The target was a bacterial DNA-binding protein of the YbaB/EbfC family.

Target sequence: MSDFDELGNRLRAISEELAEVSARLQSTAEAAQGRDFRAADPDGRAEVVVDGRPRVVELNLRPDALRSGPEELDRLLTGLLNDGLTQARAATRQAMLEALPEQIRDEVAR

Starting minibinder sequence: MSEREESLEALARALGDEGLRRELEEMSPERARRVIRELVEVYARLERRFPGALEGVRIEPLVEFVRRQ

This is the structural model for those sequences.
Amino acid sequence: MSDFDELGNRLRAISEELAEVSARLQSTAEAAQGRDFRAADPDGRAEVVVDGRPRVVELNLRPDALRSGPEELDRLLTGLLNDGLTQARAATRQAMLEALPEQIRDEVAR
Amino acid sequence: MSEREESLEALARALGDEGLRRELEEMSPERARRVIRELVEVYARLERRFPGALEGVRIEPLVEFVRRQ
């Protein structure tokens, strides 16, 4: 068996391993995209729901949120959007880290 | 369907909150128009601050309502 044939066999094995990791990461990413993350004002004036893409999929607003005018509404919704988007990004990152092989996971977590 | 009812339906659809629609129906037409204008302005600011995050929220009917005022 030539050295070239042995190299081809090694490259094929590596390629198969990478394909398996890639498929697992793809499945993990798709599952994360289906999750919902909620951020709500404690007084119940507003609620934001974000998915794992992340995109806002629901924005619930009561007129009570308008009593202090548009500047206070802007602050309220900005805070809820930041909270919801942060939750979504963190959950997606955590899921992707858990899907990585242990050897790679330690390097990324560093 | 009146212009106000059409606008409230568009707002409820855009925000997904029937409670908000109901409260707007109880307001005077002048107050409801102001509230809708303020909502449109806040949405525009949020869209600039979080580009693409609000793509699923359609506000074109509310913008049309405000423009007719």

All structures and binding effects described here came from computation, and none was measured.

The first design made two changes to the starting binder, aspartate 17 to asparagine and valine 57 to isoleucine, both in loops. The starting binder had no reliably modeled position on the target, so neither original residue could be assigned contacts. The variant was predicted to bind the target more tightly than the starting design. Asn17 formed a hydrogen bond to the backbone of target Leu61, and Ile57 rested against target Val56 and Leu59. Unlike aspartate, asparagine can donate a hydrogen bond and carries no charge to bury, while isoleucine offers slightly more nonpolar surface than valine. Either change could have helped, and both were carried forward.

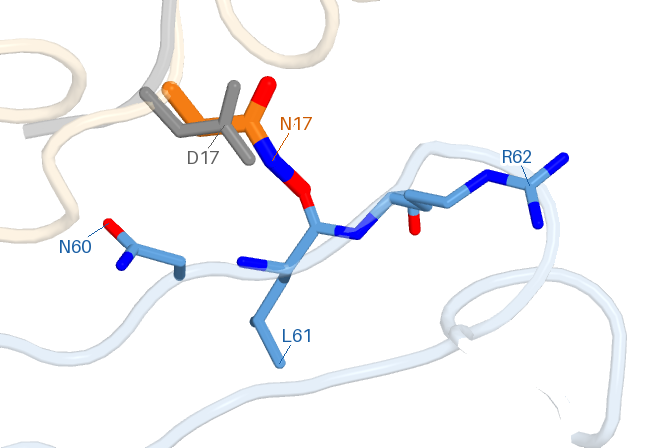
Aspartate 17 to asparagine beside target Asn60, Leu61 and Arg62, with the old side chain in gray, the new one in orange and target residues in blue. Only one of the repeated predictions is pictured each time, with dashes for its possible hydrogen bonds; only those that persist from model to model count as bonds in the text.

The second design changed alanine 53 to aspartate. This loop alanine had shared a backbone-to-backbone hydrogen bond with target Val56. By prediction, the change impaired binding relative to the best design so far. Asp53 kept the backbone bond and also touched target Leu85, but the salt bridge between binder Glu55 and target Arg55 disappeared. A carboxylate is a poor partner for a leucine, and accommodating it may have disturbed the nearby loop. Ala53 was retained.

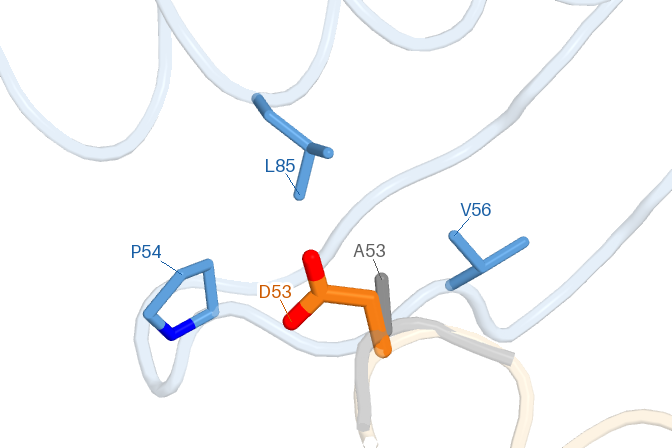
Aspartate in place of alanine 53, shown with target Pro54, Val56 and Leu85.

The third design changed phenylalanine 50 to leucine, in the loop following the binder's third helix. The phenylalanine had lain against Thr78, Leu81, Asn82 and Leu85 on a target helix. With leucine in place, the binder was expected to bind far worse, and the change was discarded. The model no longer placed the binder with confidence, so no new contacts could be read. Leucine is hydrophobic but smaller and not flat, and it probably could not cover the surface that the ring had spanned.

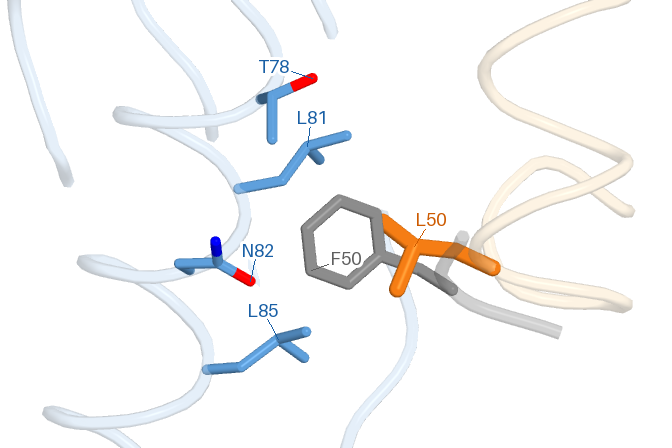
Phenylalanine 50 to leucine, with target Thr78, Leu81, Asn82 and Leu85.

The fourth design changed the same residue, phenylalanine 50, to glutamate, again replacing the ring that contacted target Thr78, Leu81, Asn82 and Leu85. Predicted binding was much looser than for the best design so far. No dependable arrangement of the complex emerged. Glutamate would have removed the ring and brought a charge close to two target leucines. Since uncharged leucine had also fared badly, the loss of the large aromatic surface was the likeliest common cause, and Phe50 stayed.

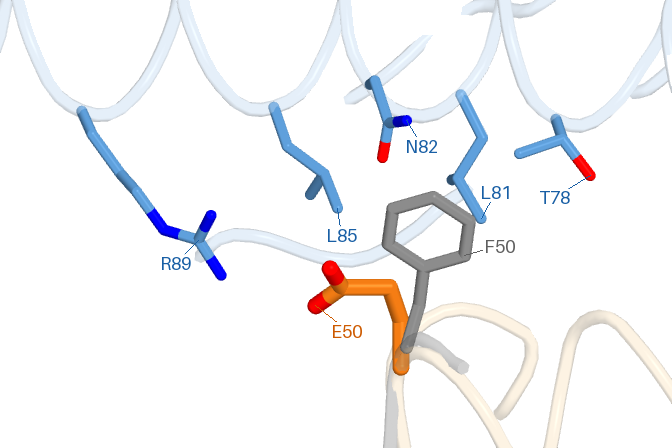
Phenylalanine 50 to glutamate, with target Thr78, Leu81, Asn82, Leu85 and Arg89.

The fifth design changed valine 42 to lysine in the binder's third helix, where the valine had sat against target Pro70, Leu73 and Asp74. When the change was modeled, the complex was strongly destabilized. The binder's position became uncertain. Although lysine might in principle have paired with target Asp74, the site probably held a compact nonpolar side chain too closely to admit a long, charged one. The change was not kept.

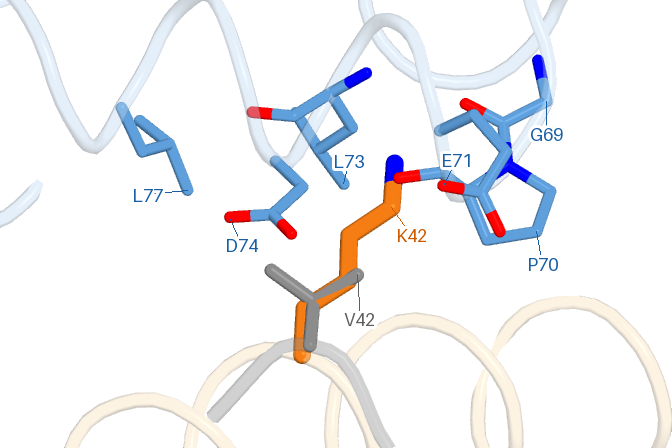
Valine 42 to lysine, with the variant laid onto the earlier design's pose near target Pro70, Leu73, Asp74 and Leu77.

The sixth design combined valine 42 to lysine with glycine 52 to tryptophan. Val42 had contacted target Pro70, Leu73 and Asp74, whereas Gly52, in a loop, had only grazed target Arg55. Taken together, the changes appeared in the prediction to disfavor binding strongly, and neither was adopted. Once again the binder could not be placed reliably. Lys42 alone had been enough to produce such a result, so the design showed only that tryptophan did not rescue it.

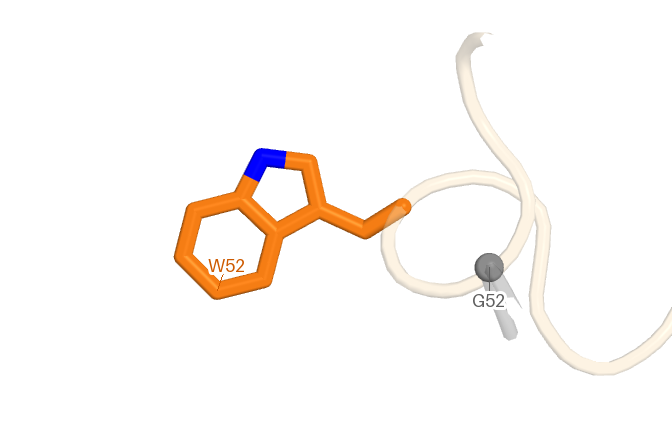
Glycine 52 to tryptophan, with the variant laid onto the earlier design's pose and no target residue near enough to be drawn.

The seventh design changed leucine 54 to valine. This loop leucine had touched both Val56 and Leu81 of the target. The variant was predicted to bind less tightly than the best design so far. Its placement on the target was too uncertain to yield contacts. Valine is one carbon shorter and branches next to the backbone, so it may have fitted poorly between the two target side chains. Leu54 was retained.

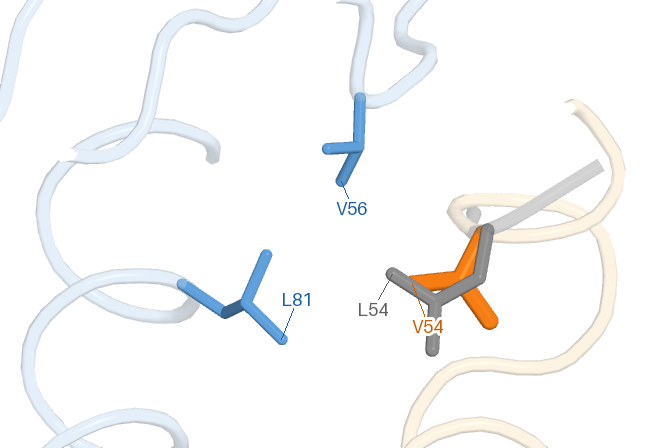
Leucine 54 to valine, shown with target Val56 and Leu81.

The eighth design changed leucine 15 to phenylalanine in the binder's first helix. The leucine had contacted Leu59 on a target strand. According to the model, the change improved binding. Phe15 maintained the contact with target Leu59 and added one with target Leu61. The larger ring probably covered more of the nonpolar face of this strand, on which the two leucines lay side by side. This became the best design so far, carrying Phe15 along with Asn17 and Ile57.

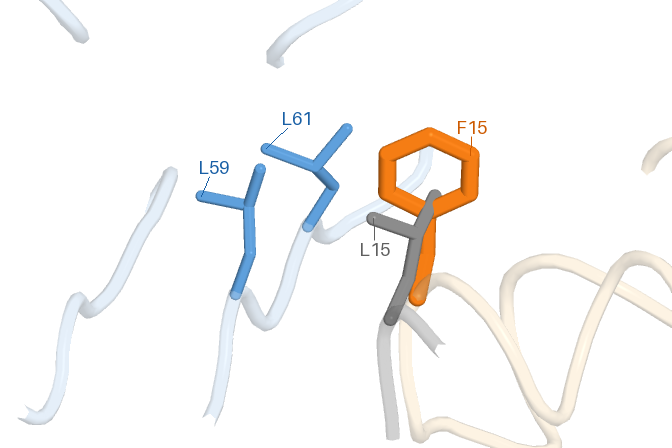
Leucine 15 to phenylalanine, shown with target Leu59 and Leu61.

The ninth design changed leucine 54, the loop residue in contact with target Val56 and Leu81, to phenylalanine. With this change in place, the binder was expected to bind worse than the best design so far. Phe54 touched the same two target residues and gained no others, so the contacts alone did not explain the result. Because both a smaller and a larger hydrophobic residue had fallen short, the site seemed to prefer the particular size and shape of leucine, which was kept.

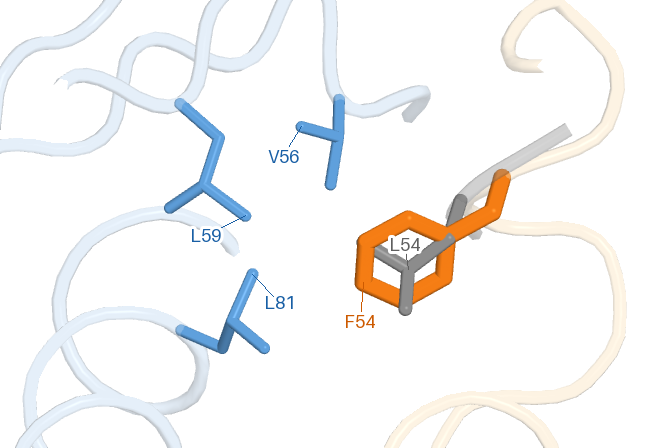
Leucine 54 to phenylalanine, with target Val56, Leu59 and Leu81.

The tenth design changed leucine 39 to phenylalanine and glycine 52 to glutamate. Leu39, in the third helix, had rested on target Leu66, and Gly52 had made only glancing contact with target Arg55. Predicted binding was looser than for the best design so far. Phe39 contacted target Leu61 instead of Leu66, and Glu52 formed a backbone hydrogen bond to target Arg55. Elsewhere, binder Ala53 gained a contact with target Leu85, while binder Phe15 lost its contact with target Leu61. The new ring may have displaced Phe15, but the effects of the two changes could not be separated. Both were dropped.

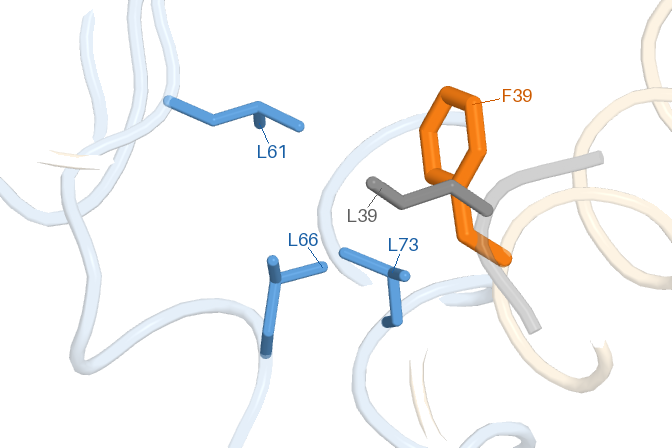
Leucine 39 to phenylalanine, with target Leu61, Leu66 and Leu73.

The eleventh design changed only leucine 39, the partner of target Leu66, to valine. When this was modeled, the stability of the complex was essentially unaffected. Val39 made only faint contact with target Leu66 and Leu73. That a shorter side chain cost so little suggested that close contact at this position contributed only modestly. The best design so far remained in place, with Leu39.

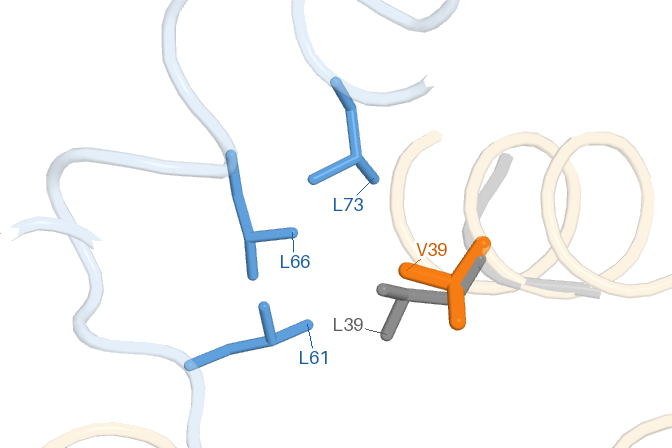
Leucine 39 to valine, with target Leu61, Leu66 and Leu73.

The twelfth design changed leucine 46 to alanine. The leucine, one turn along the third helix from Val42, had lain against target Leu77 and Thr78. Taken on its own, the change appeared in the model to disfavor binding heavily. No trustworthy position was found for the binder. Alanine suits a helix well, so the likelier cause was the gap left between binder and target when the side chain shrank to a methyl group. Leu46 was retained.

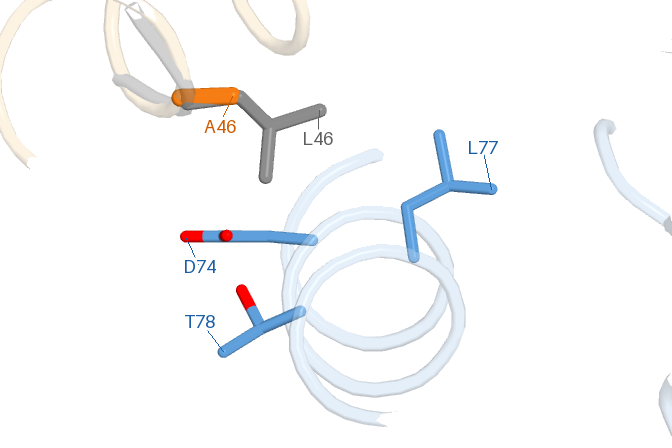
Leucine 46 to alanine, with the variant laid onto the earlier design's pose beside target Asp74, Leu77 and Thr78.

The thirteenth design changed phenylalanine 15 back to leucine and alanine 53 to phenylalanine. Phe15 had covered target Leu59 and Leu61, and Ala53 had been hydrogen-bonded, backbone to backbone, with target Val56. The variant was predicted to bind less tightly than the best design so far and was set aside. Leu15 showed a backbone-to-backbone hydrogen bond with target Leu61 in place of the ring's nonpolar contacts. Phe53 lay against target Val56, Leu59 and Leu81 but lacked the backbone bond that alanine had made. Leucine at position 15 had already compared unfavorably with phenylalanine, so the reversal may have accounted for the loss. The effect of Phe53 itself remained unresolved.

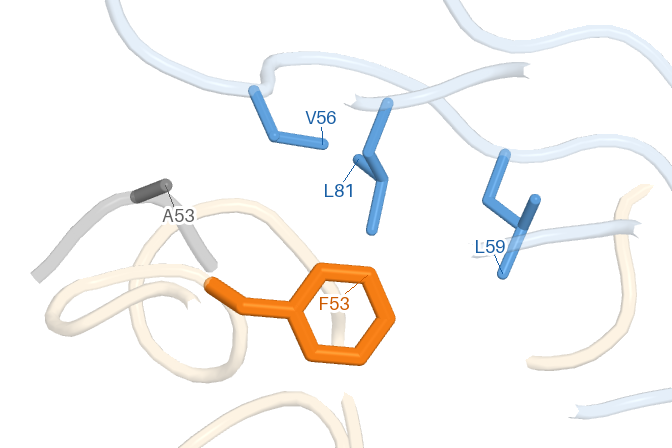
Alanine 53 to phenylalanine, shown with target Val56, Leu59 and Leu81.

The fourteenth design changed leucine 20 to aspartate in the binder's second helix, where the leucine had contacted target Leu66. The change was computed to impair binding. Asp20 touched target Arg62 and Pro63 and formed a salt bridge with the arginine, but no longer reached target Leu66. Salt bridges near solvent often contribute little, because both partners must give up bound water, and this one probably did not repay the lost hydrophobic contact. Leu20 stayed.

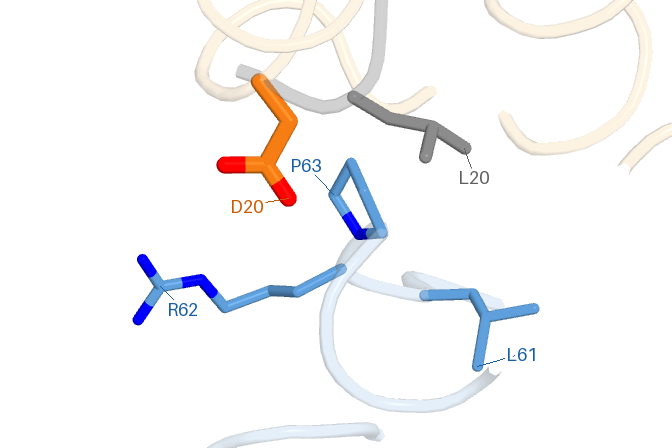
Leucine 20 to aspartate, with the old binder laid onto the new pose near target Leu61, Arg62 and Pro63.

The fifteenth design changed arginine 4 to leucine, near the start of the binder's first helix. The arginine had made no consistent contact with the target. With leucine in place, the binder was expected to bind better than the best design so far. Leu4 made no consistent contact either, so the interface offered no explanation. An indirect effect on the binder's own fold or charge was possible but was not demonstrated. The change was carried forward.

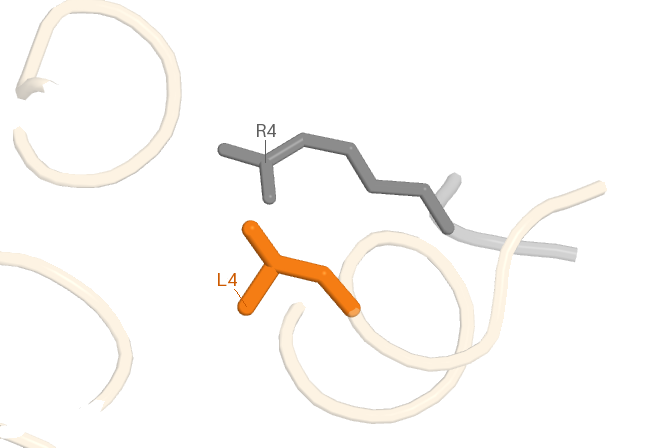
Arginine 4 to leucine, with the old binder laid onto the new pose and no target residue near enough to be drawn.

The sixteenth design changed arginine 49 to lysine and leucine 54 to arginine. Arg49, in the third helix, had formed a salt bridge with target Asp74 and a hydrogen bond to target Thr78, while Leu54 had contacted target Val56 and Leu81. Predicted binding was far looser than for the best design so far. The model could not settle on a position for the binder. Lysine keeps the positive charge but lacks the broad guanidinium group that lets arginine engage two partners, and Arg54 would have put a charge into a nonpolar site already sensitive to substitution. Either or both could have been responsible, and neither was kept.

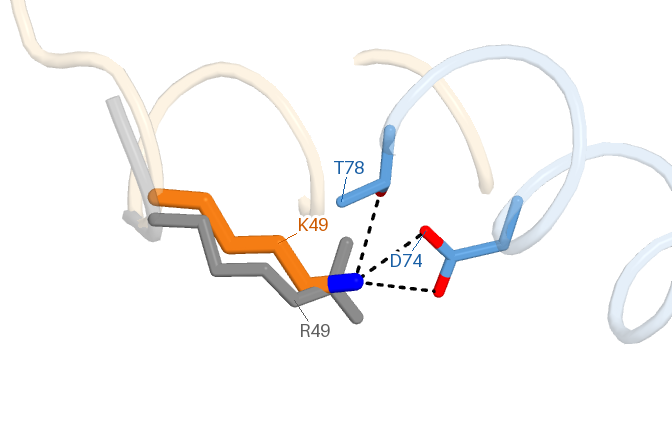
Arginine 49 to lysine, shown with target Asp74 and Thr78.

The best design overall was the fifteenth, which carried arginine 4 to leucine, leucine 15 to phenylalanine, aspartate 17 to asparagine and valine 57 to isoleucine. It was predicted to bind far better than the starting binder, and its interface was modeled with confidence.

Final sequence: MSELEESLEALARAFGNEGLRRELEEMSPERARRVIRELVEVYARLERRFPGALEGIRIEPLVEFVRRQ

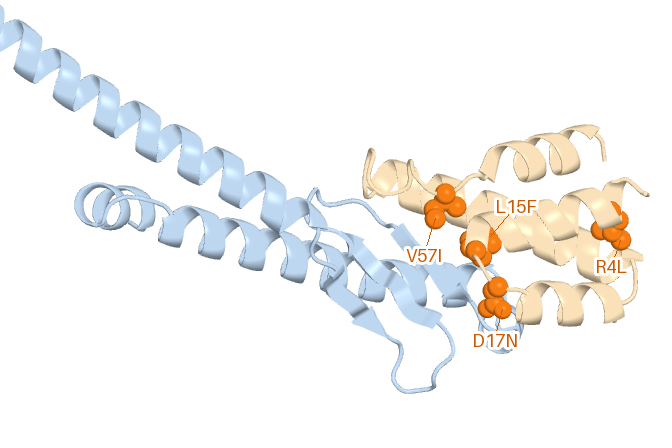
The whole final complex, with the target in pale blue, the binder in pale orange and the side chains that differ from the start as orange spheres.

Overall, the predictions favored a binder that laid closely fitted nonpolar side chains along the target helix running from Pro70 to Leu85. The preferred binder residues were a compact valine at 42, a leucine at 46 and an aromatic ring at 50, and every replacement tried at these positions brought a large predicted loss. Beside them, binder Arg45 formed salt bridges with target Glu71 and Asp74, and binder Arg49 engaged target Asp74 and Thr78, although neither arginine was tested alone.

Around the target strand, the predictions favored binder Phe15 over target Leu59 and Leu61, and binder Leu20 against target Pro63 and Leu66. Binder Asn17, bonded to the backbone of target Leu61, and binder Ile57, against target Val56, were favored as a pair. In the binder's loop, Leu54 fitted against target Val56 and Leu81, Ala53 made a backbone bond with target Val56, and Glu55 paired with target Arg55. Binder position 39 tolerated valine, and Leu4 was favored for reasons the contacts did not reveal. The predictions argued against shrinking the side chain at binder position 46 or 50, resizing it at 54, or introducing the charged residues tried at 20, 42, 50 and 53, even where a new salt bridge formed.